The starting design is a 94-residue minibinder that lays its first two helices, and the loop that follows them, against a DarT domain-containing protein from Hoylesella timonensis. Nothing here was measured: every structure and outcome comes from a computer prediction.

Target sequence: MSDNKIKYAFRIVHIDNIPYILENGIVNAAKSTKKDDSYISIGDESLIEVRRNQNIIHTESCIGDYIPFYFGPRTPMLYTIQHGYNGVKKCDATNLVYLVLKISDIIKSGFQGYFTDGHARNICSHTYEIDKLNQLNELVHYENVYRTYWSIREDNSGEYKRLKSAELLIENNIPTTMIAGYVVYDKAAHDKLVSFGIDNEKIIINNNYYF

Starting binder: QIREYTEEEIDREYQRFLDRFMSVAAKEYKRLREKGASEEELNKLKRLHSAMQGGGVDFFKELPLEDQRRALNIKDAEELAEFMLKKFEEYEKR

Co-folded model of the target and the binder:
């Protein structure tokens, strides 16, 4: 067992959506009454269509009714988006921003939702109500969500890929003040976030979070 | 009639196919479990479900183009599950 602990939840958005998020927070699309025609969906269009009408495994709750987060970087979804695989529109790393939330802050918020120890549609995954999030590190293991190599070529059973895709699914709209920080690919992305009014100390450049 | 999908058509149809297959495989797993299928048989289907879950490179994309086309043309749920299991077993032996 690794000594490391899962401390963060990650959501990746298109950089041009940051002004909207700064004004409105992280909004659940299923509950939004505010529409911005310029809002850019990343890879989410293809994956949201597939996921939106499916239940979270072992529940009667529909995935599309929640805001998804991952517990680690360099996820299968990010890989697909950066490479434009499977009909997903390609998006370069410089245009992809990680929104970083602290698990401890989420626990204090009393949010409604679920989390999983693997891909939310996979029959092998377990699903927990969010009130068990204080047990996250007993149920979802750091080494799995931070694994560097997870593809079916690394593990042809698909188990690494399932475990890498563990998710936190939040029903509530999330205020901007819950965003603890931002991870970006390069200086250009960093400077763009600063131009939007984000404090420099909240922005981390880390290309290792990307493919 | 068997439709001869182009690579571009396969890409456009893939998310809809994946949605159907994931549901088919999950239903087949529950059916086999209720009927007392062996743990070995159940575990193969679990691995296939994980290999086809979407995101990144799925097992489907490791198939020859001809097999991708055949999979998209199979309308019967049980036939689709059997076809994909056979191809996955071959893949695992590589």
């Amino acid at each position: 067992m690794s000594d490391n602990k899962i401390k963060y939840a990650f959501r990746i958005v298109h950089i041009d959506n940051i002004p909207y998020i700064l004004e409105n927070g992280i909004v659940n699309a299923a509950k939004s009454t505010k529409k911005d025609d310029s809002y850019i969906s990343i890879g989410d269009e293809s994956l949201i269509e597939v996921r939106r009408n499916q239940n979270i495994i072992h529940t009667e709750s529909c995935i599309g009714d929640y805001i998804p987060f991952y517990f680690g970087p360099r996820t299968p979804m990010l890989y697909t988006i950066q490479h434009g695989y499977n009909g997903v529109k390609k998006c370069d790393a410089t245009n992809l921003v990680y929104l970083v939330l602290k698990i401890s802050d989420i626990i204090k918020s009393g949010f409604q939702g679920y989390f999983t120890d693997g891909h939310a549609r996979n029959i092998c995954s377990h699903t927990y109500e969010i009130d068990k999030l204080n047990q996250l590190n007993e149920l979802v293991h750091y080494e799995n969500v931070y694994r560097t190599y997870w593809s079916i070529r690394e593990d042809n059973s698909g188990e690494y890929k399932r475990l890498k895709s563990a998710e936190l699914l939040i029903e509530n709209n999330i205020p901007t003040t819950m965003i603890a920080g931002y991870v970006v690919y390069d200086k250009a992305a960093h400077d763009k976030l600063v131009s939007f009014g984000i404090d420099n100390e909240k922005i981390i450049i880390n290309n290792n979070y990307y493919f | 009639q068997i439709r001869e999908y182009t690579e571009e058509e396969i890409d456009r149809e893939y998310q809809r196919f994946l949605d159907r297959f994931m549901s088919v495989a999950a239903k087949e797993y529950k059916r086999l479990r209720e009927k007392g299928a062996s743990e070995e048989e159940l575990n193969k289907l679990k691995r296939l479900h994980s290999a086809m879950q979407g995101g990144g490179v799925d097992f489907f994309k490791e198939l020859p183009l001809e097999d991708q086309r055949r999979a998209l043309n199979i309308k019967d749920a049980e036939e689709l599950a059997e076809f994909m299991l056979k191809k996955f077993e071959e893949y695992e032996k590589r």

The first helix runs past the target's Asn86, Arg121 and Ile123, the second meets its Asn122, and a glycine-rich loop hydrogen-bonds to its Pro76, Thr80 and Lys161. All swaps are in the binder, and each candidate builds on the running best, initially this design.

With p.Asp11Pro and p.Phe88Arg, predicted binding is far worse than that of the running best. The original residues only graze the target, and the candidate has no reliable placement. Proline may disrupt the first helix, or arginine may unsettle the fourth.

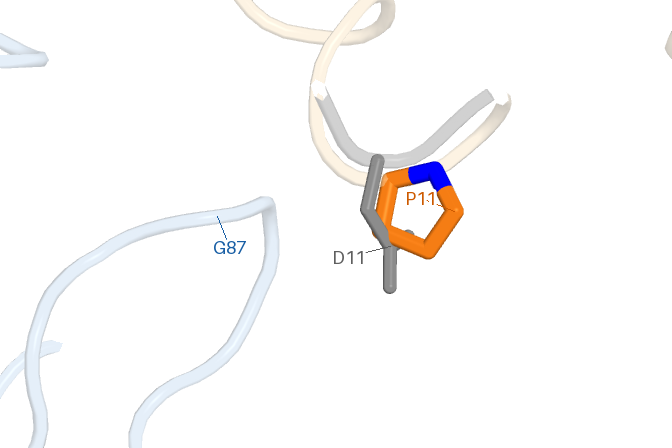
The p.Asp11Pro swap, overlaid on the earlier pose beside target Gly87, with the old side chain gray, the new one orange and target residues blue. Dashes in these pictures mark polar contacts in a single prediction; the text counts only contacts that most of the models share.

Together, p.Tyr14Ile, p.Tyr29His and p.Ser50Thr appear detrimental to predicted binding. Each keeps its partners, and Thr50 also reaches target Arg162. However, the binder's loop loses backbone hydrogen bonds to target His119 and Pro76, suggesting a poorer overall fit.

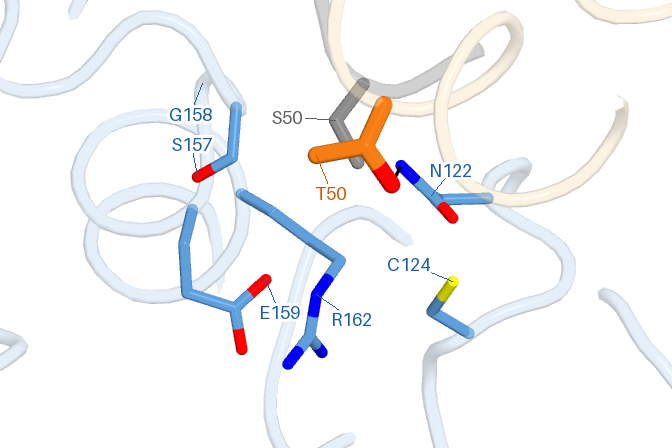
The p.Ser50Thr swap near target Asn122, Gly158 and Arg162.

The way I see it, the trio p.Ser23Leu, p.Arg47Phe and p.Lys61Thr is a large predicted loss. Arg47 had rested against target Ser157, while the other two made only glancing contact. No dependable pose remains, perhaps because greasy side chains suit these polar surroundings poorly.

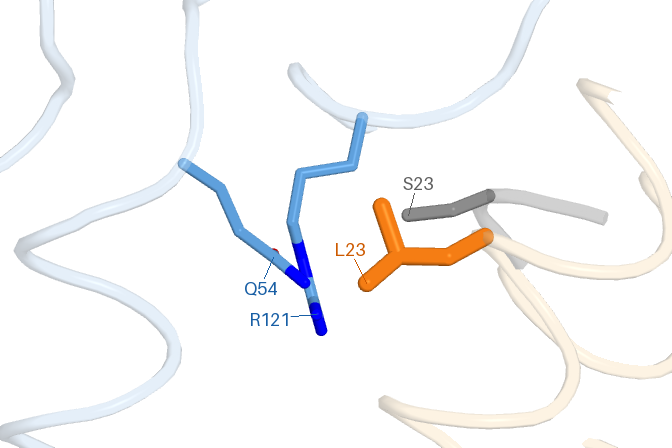
The p.Ser23Leu swap with target Gln54 and Arg121.

After p.Asp19Asn, p.Lys46Ala and p.Arg47Met, modelled binding is far below the running best. The swaps remove the charge that pairs with target Arg121, trim a side chain lying on target Ile123 and Cys124, and put a nonpolar group by target Ser157. The complex becomes uncertain, with no single swap clearly responsible.

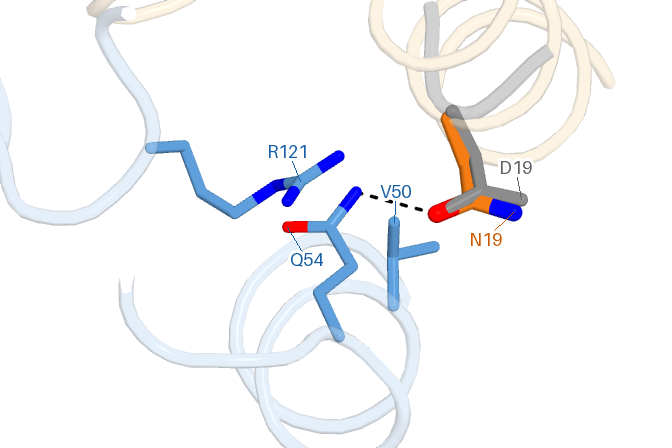
The p.Asp19Asn swap with target Val50, Gln54 and Arg121.

The pair p.Arg16Lys and p.Gln53Lys appears severely detrimental to computed binding. Arg16 only skims target Glu49, but Gln53 nestles among target His119, Lys161 and Arg162 and hydrogen-bonds to target Asn122. A positive charge in that basic pocket could explain why no convincing pose emerges.

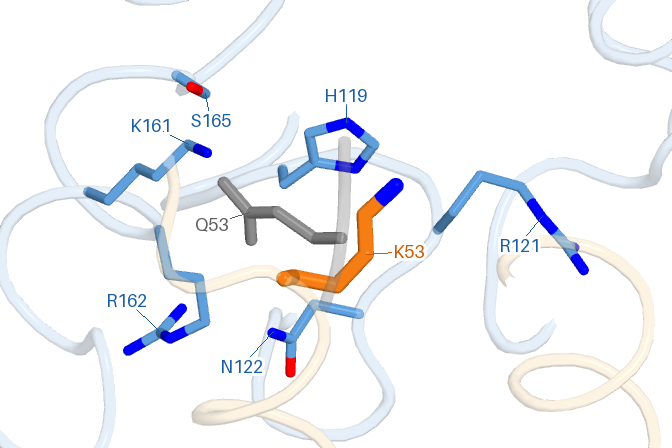
The p.Gln53Lys swap among target His119, Asn122, Lys161 and Arg162.

I read p.Arg47Gln, p.Ala51Lys and p.Val57Ala as a loss for predicted binding. Lys51 makes new hydrogen bonds to target Asn156 and Ser157, but the pose shifts. Gln47 lets go of target Ser157, and Ala57 of target Tyr85 and Lys161. The new bonds apparently cannot make up for those anchors.

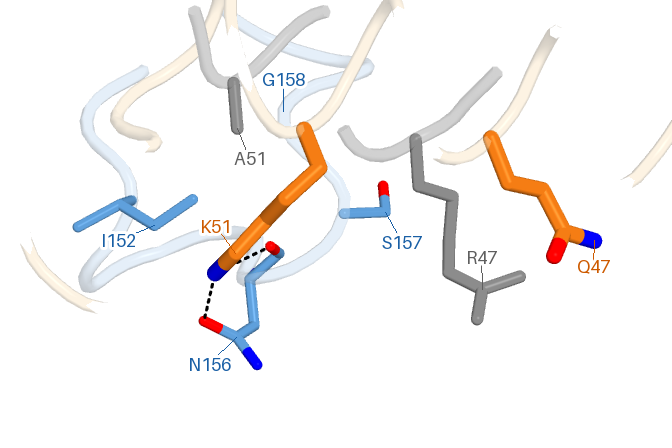
The p.Ala51Lys and p.Arg47Gln swaps near target Ile152, Asn156 and Ser157.

With p.Asp11Tyr and p.Phe88Leu, binding is expected to be much worse than that of the running best. Again, changing these two peripheral positions leaves no trustworthy pose. Their faint original contacts don't explain it, though Phe88 may support the binder's own fold.

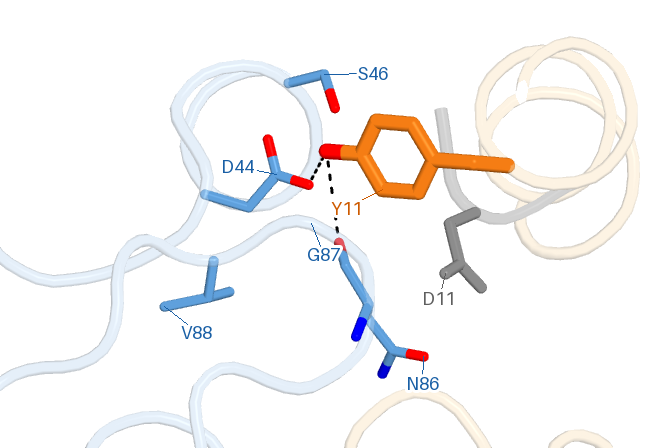
The p.Asp11Tyr swap near target Asp44, Asn86 and Gly87.

The combination of p.Gly54Pro and p.Lys61Arg appears beneficial to predicted binding. Where lysine only brushed target Asn86, arginine hydrogen-bonds to it and lies against target Tyr85, a good use of its flat, donor-rich tip. Pro54 makes little contact but may stiffen the loop. Although binder Asp58 loses its salt bridge to target Lys161, this becomes the running best.

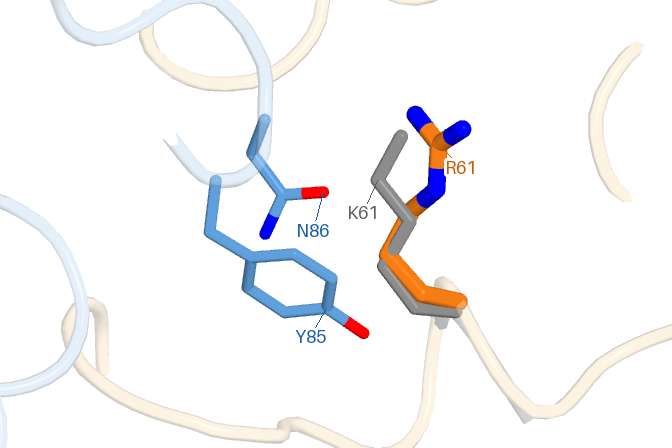
The p.Lys61Arg swap beside target Tyr85 and Asn86.

To my eye, p.Gln15Asp, p.Ser50Gly and p.Arg61Lys add up to a predicted loss. Asp15 brings a negative charge close to target Asp44, Gly50 lacks the hydroxyl that bonded to target Asn122, and Lys61 gives up arginine's hold on target Tyr85 and Asn86. Any of these could contribute.

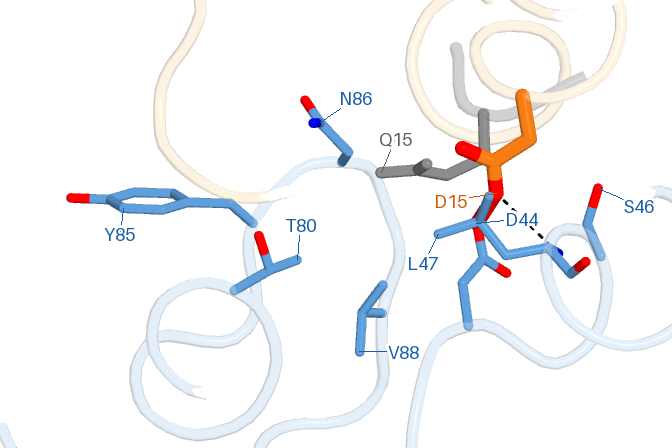
The p.Gln15Asp swap near target Asp44, Leu47 and Asn86.

After p.Asp11Gln, p.Asp19Asn and p.Lys46Ala, predicted binding is about on par with the running best. Gln11 settles against target Gly87. Asn19 trades the salt bridge with target Arg121 for a backbone hydrogen bond, and Ala46 withdraws from target Ile123. The last two swaps are thus tolerable in this setting, but the candidate is not kept.

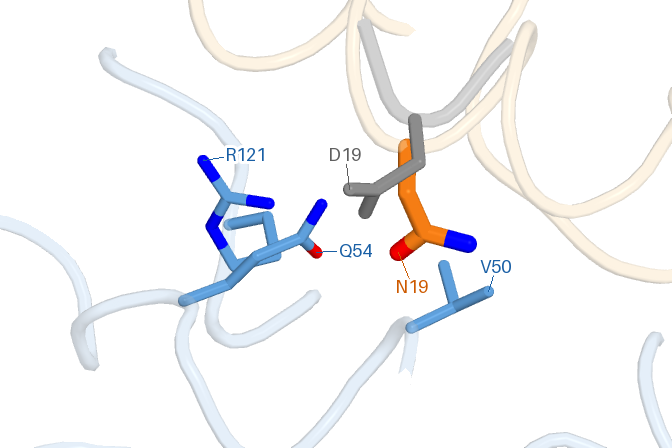
The p.Asp19Asn swap with target Val50, Gln54 and Arg121.

The set p.Asp19Asn, p.Lys46Ala and p.His49Gln appears strongly beneficial to modelled binding. Histidine had bonded to the backbone of target Ile123; glutamine's flexible amide reaches the backbone of target Arg121 as well. Binder Arg16 also gains a salt bridge to target Glu49. The previous candidate shared the first two swaps, so Gln49 is the likeliest source of the gain, at least in their company. All three carry forward.

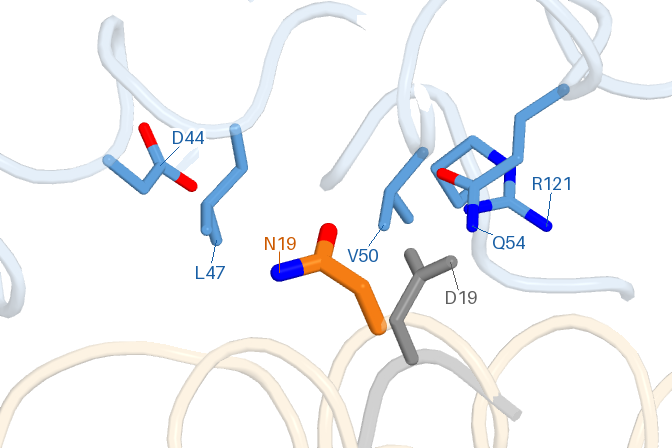
The p.Asp19Asn swap near target Asp44, Val50, Gln54 and Arg121.

As I see it, p.Met22Asp, p.Gln49Tyr and p.Gly56His are a heavy loss for predicted binding. Met22 had covered target His119, Arg121 and Asn122, Gln49 had supplied its amide, and Gly56 had tucked its backbone against target Pro76 and Thr80. The candidate cannot be placed reliably, plausibly because charge and bulky rings disturb these close fits.

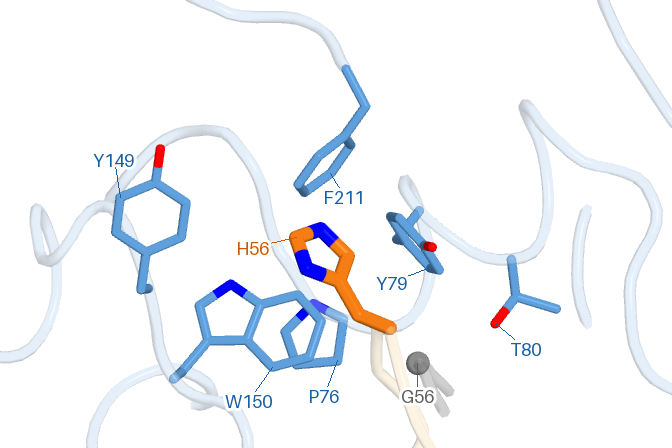
The p.Gly56His swap, overlaid on the earlier pose near target Pro76, Tyr79, Thr80 and Trp150.

With p.Tyr29Leu and p.Glu62Phe, computed binding falls far short of the running best. Leu29 still touches target Ile123, while Phe62 exchanges a salt bridge to target Arg153 for nonpolar contact with target Ile152. Binder Arg16 loses its salt bridge too. Those charge pairs may be worth more than the new hydrophobic contact.

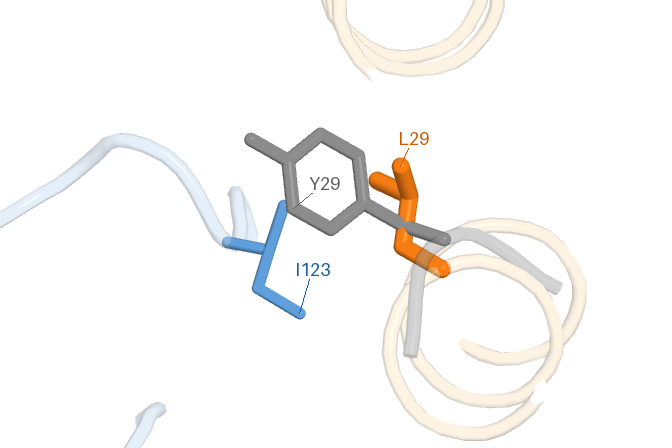
The p.Tyr29Leu swap beside target Ile123.

Together, p.Asp11Gln, p.Tyr14Thr and p.Gln68Arg appear beneficial to predicted binding. Gln11 forms a backbone hydrogen bond with target Gly87, the smaller Thr14 keeps contact with target Asn86, and position 68 stays clear of the interface. Binder Gln15 now bonds to target Asp44, suggesting that the helix sits more snugly. No swap can be credited alone, and all three join the running best.

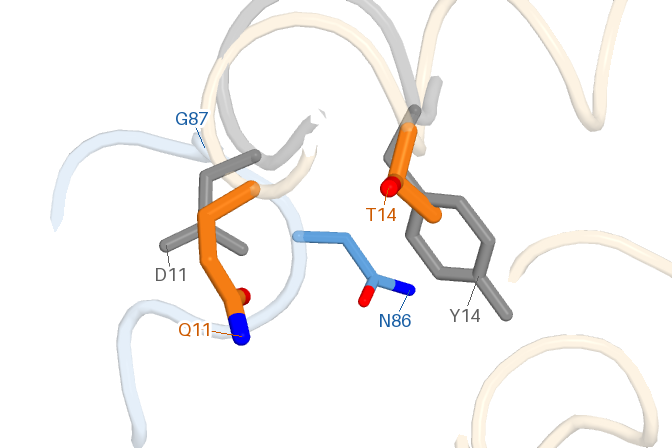
The p.Asp11Gln and p.Tyr14Thr swaps beside target Asn86 and Gly87.

I count p.Ser50Val and p.Gly55Phe as a predicted loss. Phe55 gains contact with target Asp44, Pro76, Met77 and Thr80, but Val50 cannot keep serine's hydrogen bond to target Asn122, and binder Gln15 loses its bond to target Asn86. The added bulk seems not to repay the polar contacts.

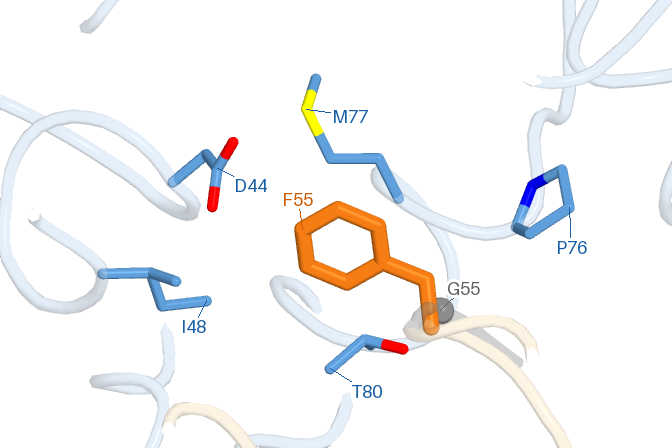
The p.Gly55Phe swap near target Asp44, Pro76, Met77 and Thr80.

The best design overall carries p.Asp11Gln, p.Tyr14Thr, p.Asp19Asn, p.Lys46Ala, p.His49Gln, p.Gly54Pro, p.Lys61Arg and p.Gln68Arg. It is predicted to bind far better than the start, with a confidently modelled interface.

Final binder: QIREYTEEEIQRETQRFLNRFMSVAAKEYKRLREKGASEEELNKLARLQSAMQPGGVDFFRELPLEDRRRALNIKDAEELAEFMLKKFEEYEKR

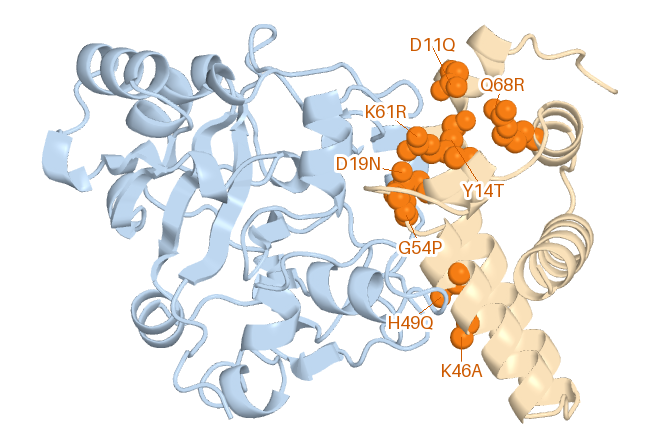
The final complex, with the target pale blue, the binder pale orange and side chains that differ from the start shown as orange spheres.

For this target, the predictions favor neutral hydrogen-bonding side chains at the heart of the interface: Gln15 and Asn19 toward target Asp44, Gln49 along the backbone of target Arg121 and Ile123, Ser50 at target Asn122, and Gln53 beside target Lys161. Met22 and Tyr29 supply packing, while Arg16 and Glu62 pair with target Glu49 and Arg153. In the loop, they favor glycines at 55 and 56, whose backbones do the bonding, and Val57 beside them. Pro54 and Arg61 arrived as a helpful pair, though Arg61's contacts do not persist in the final model.

Because the swaps came in groups, the cautions are inferences. The predictions argue against an acid facing target Asp44, a positive charge at binder position 53, rings in place of the loop glycines, and trading Ser50 or Glu62 for nonpolar residues. Every candidate that replaced Arg47 or Phe88 also fared worse, so both are safer left alone.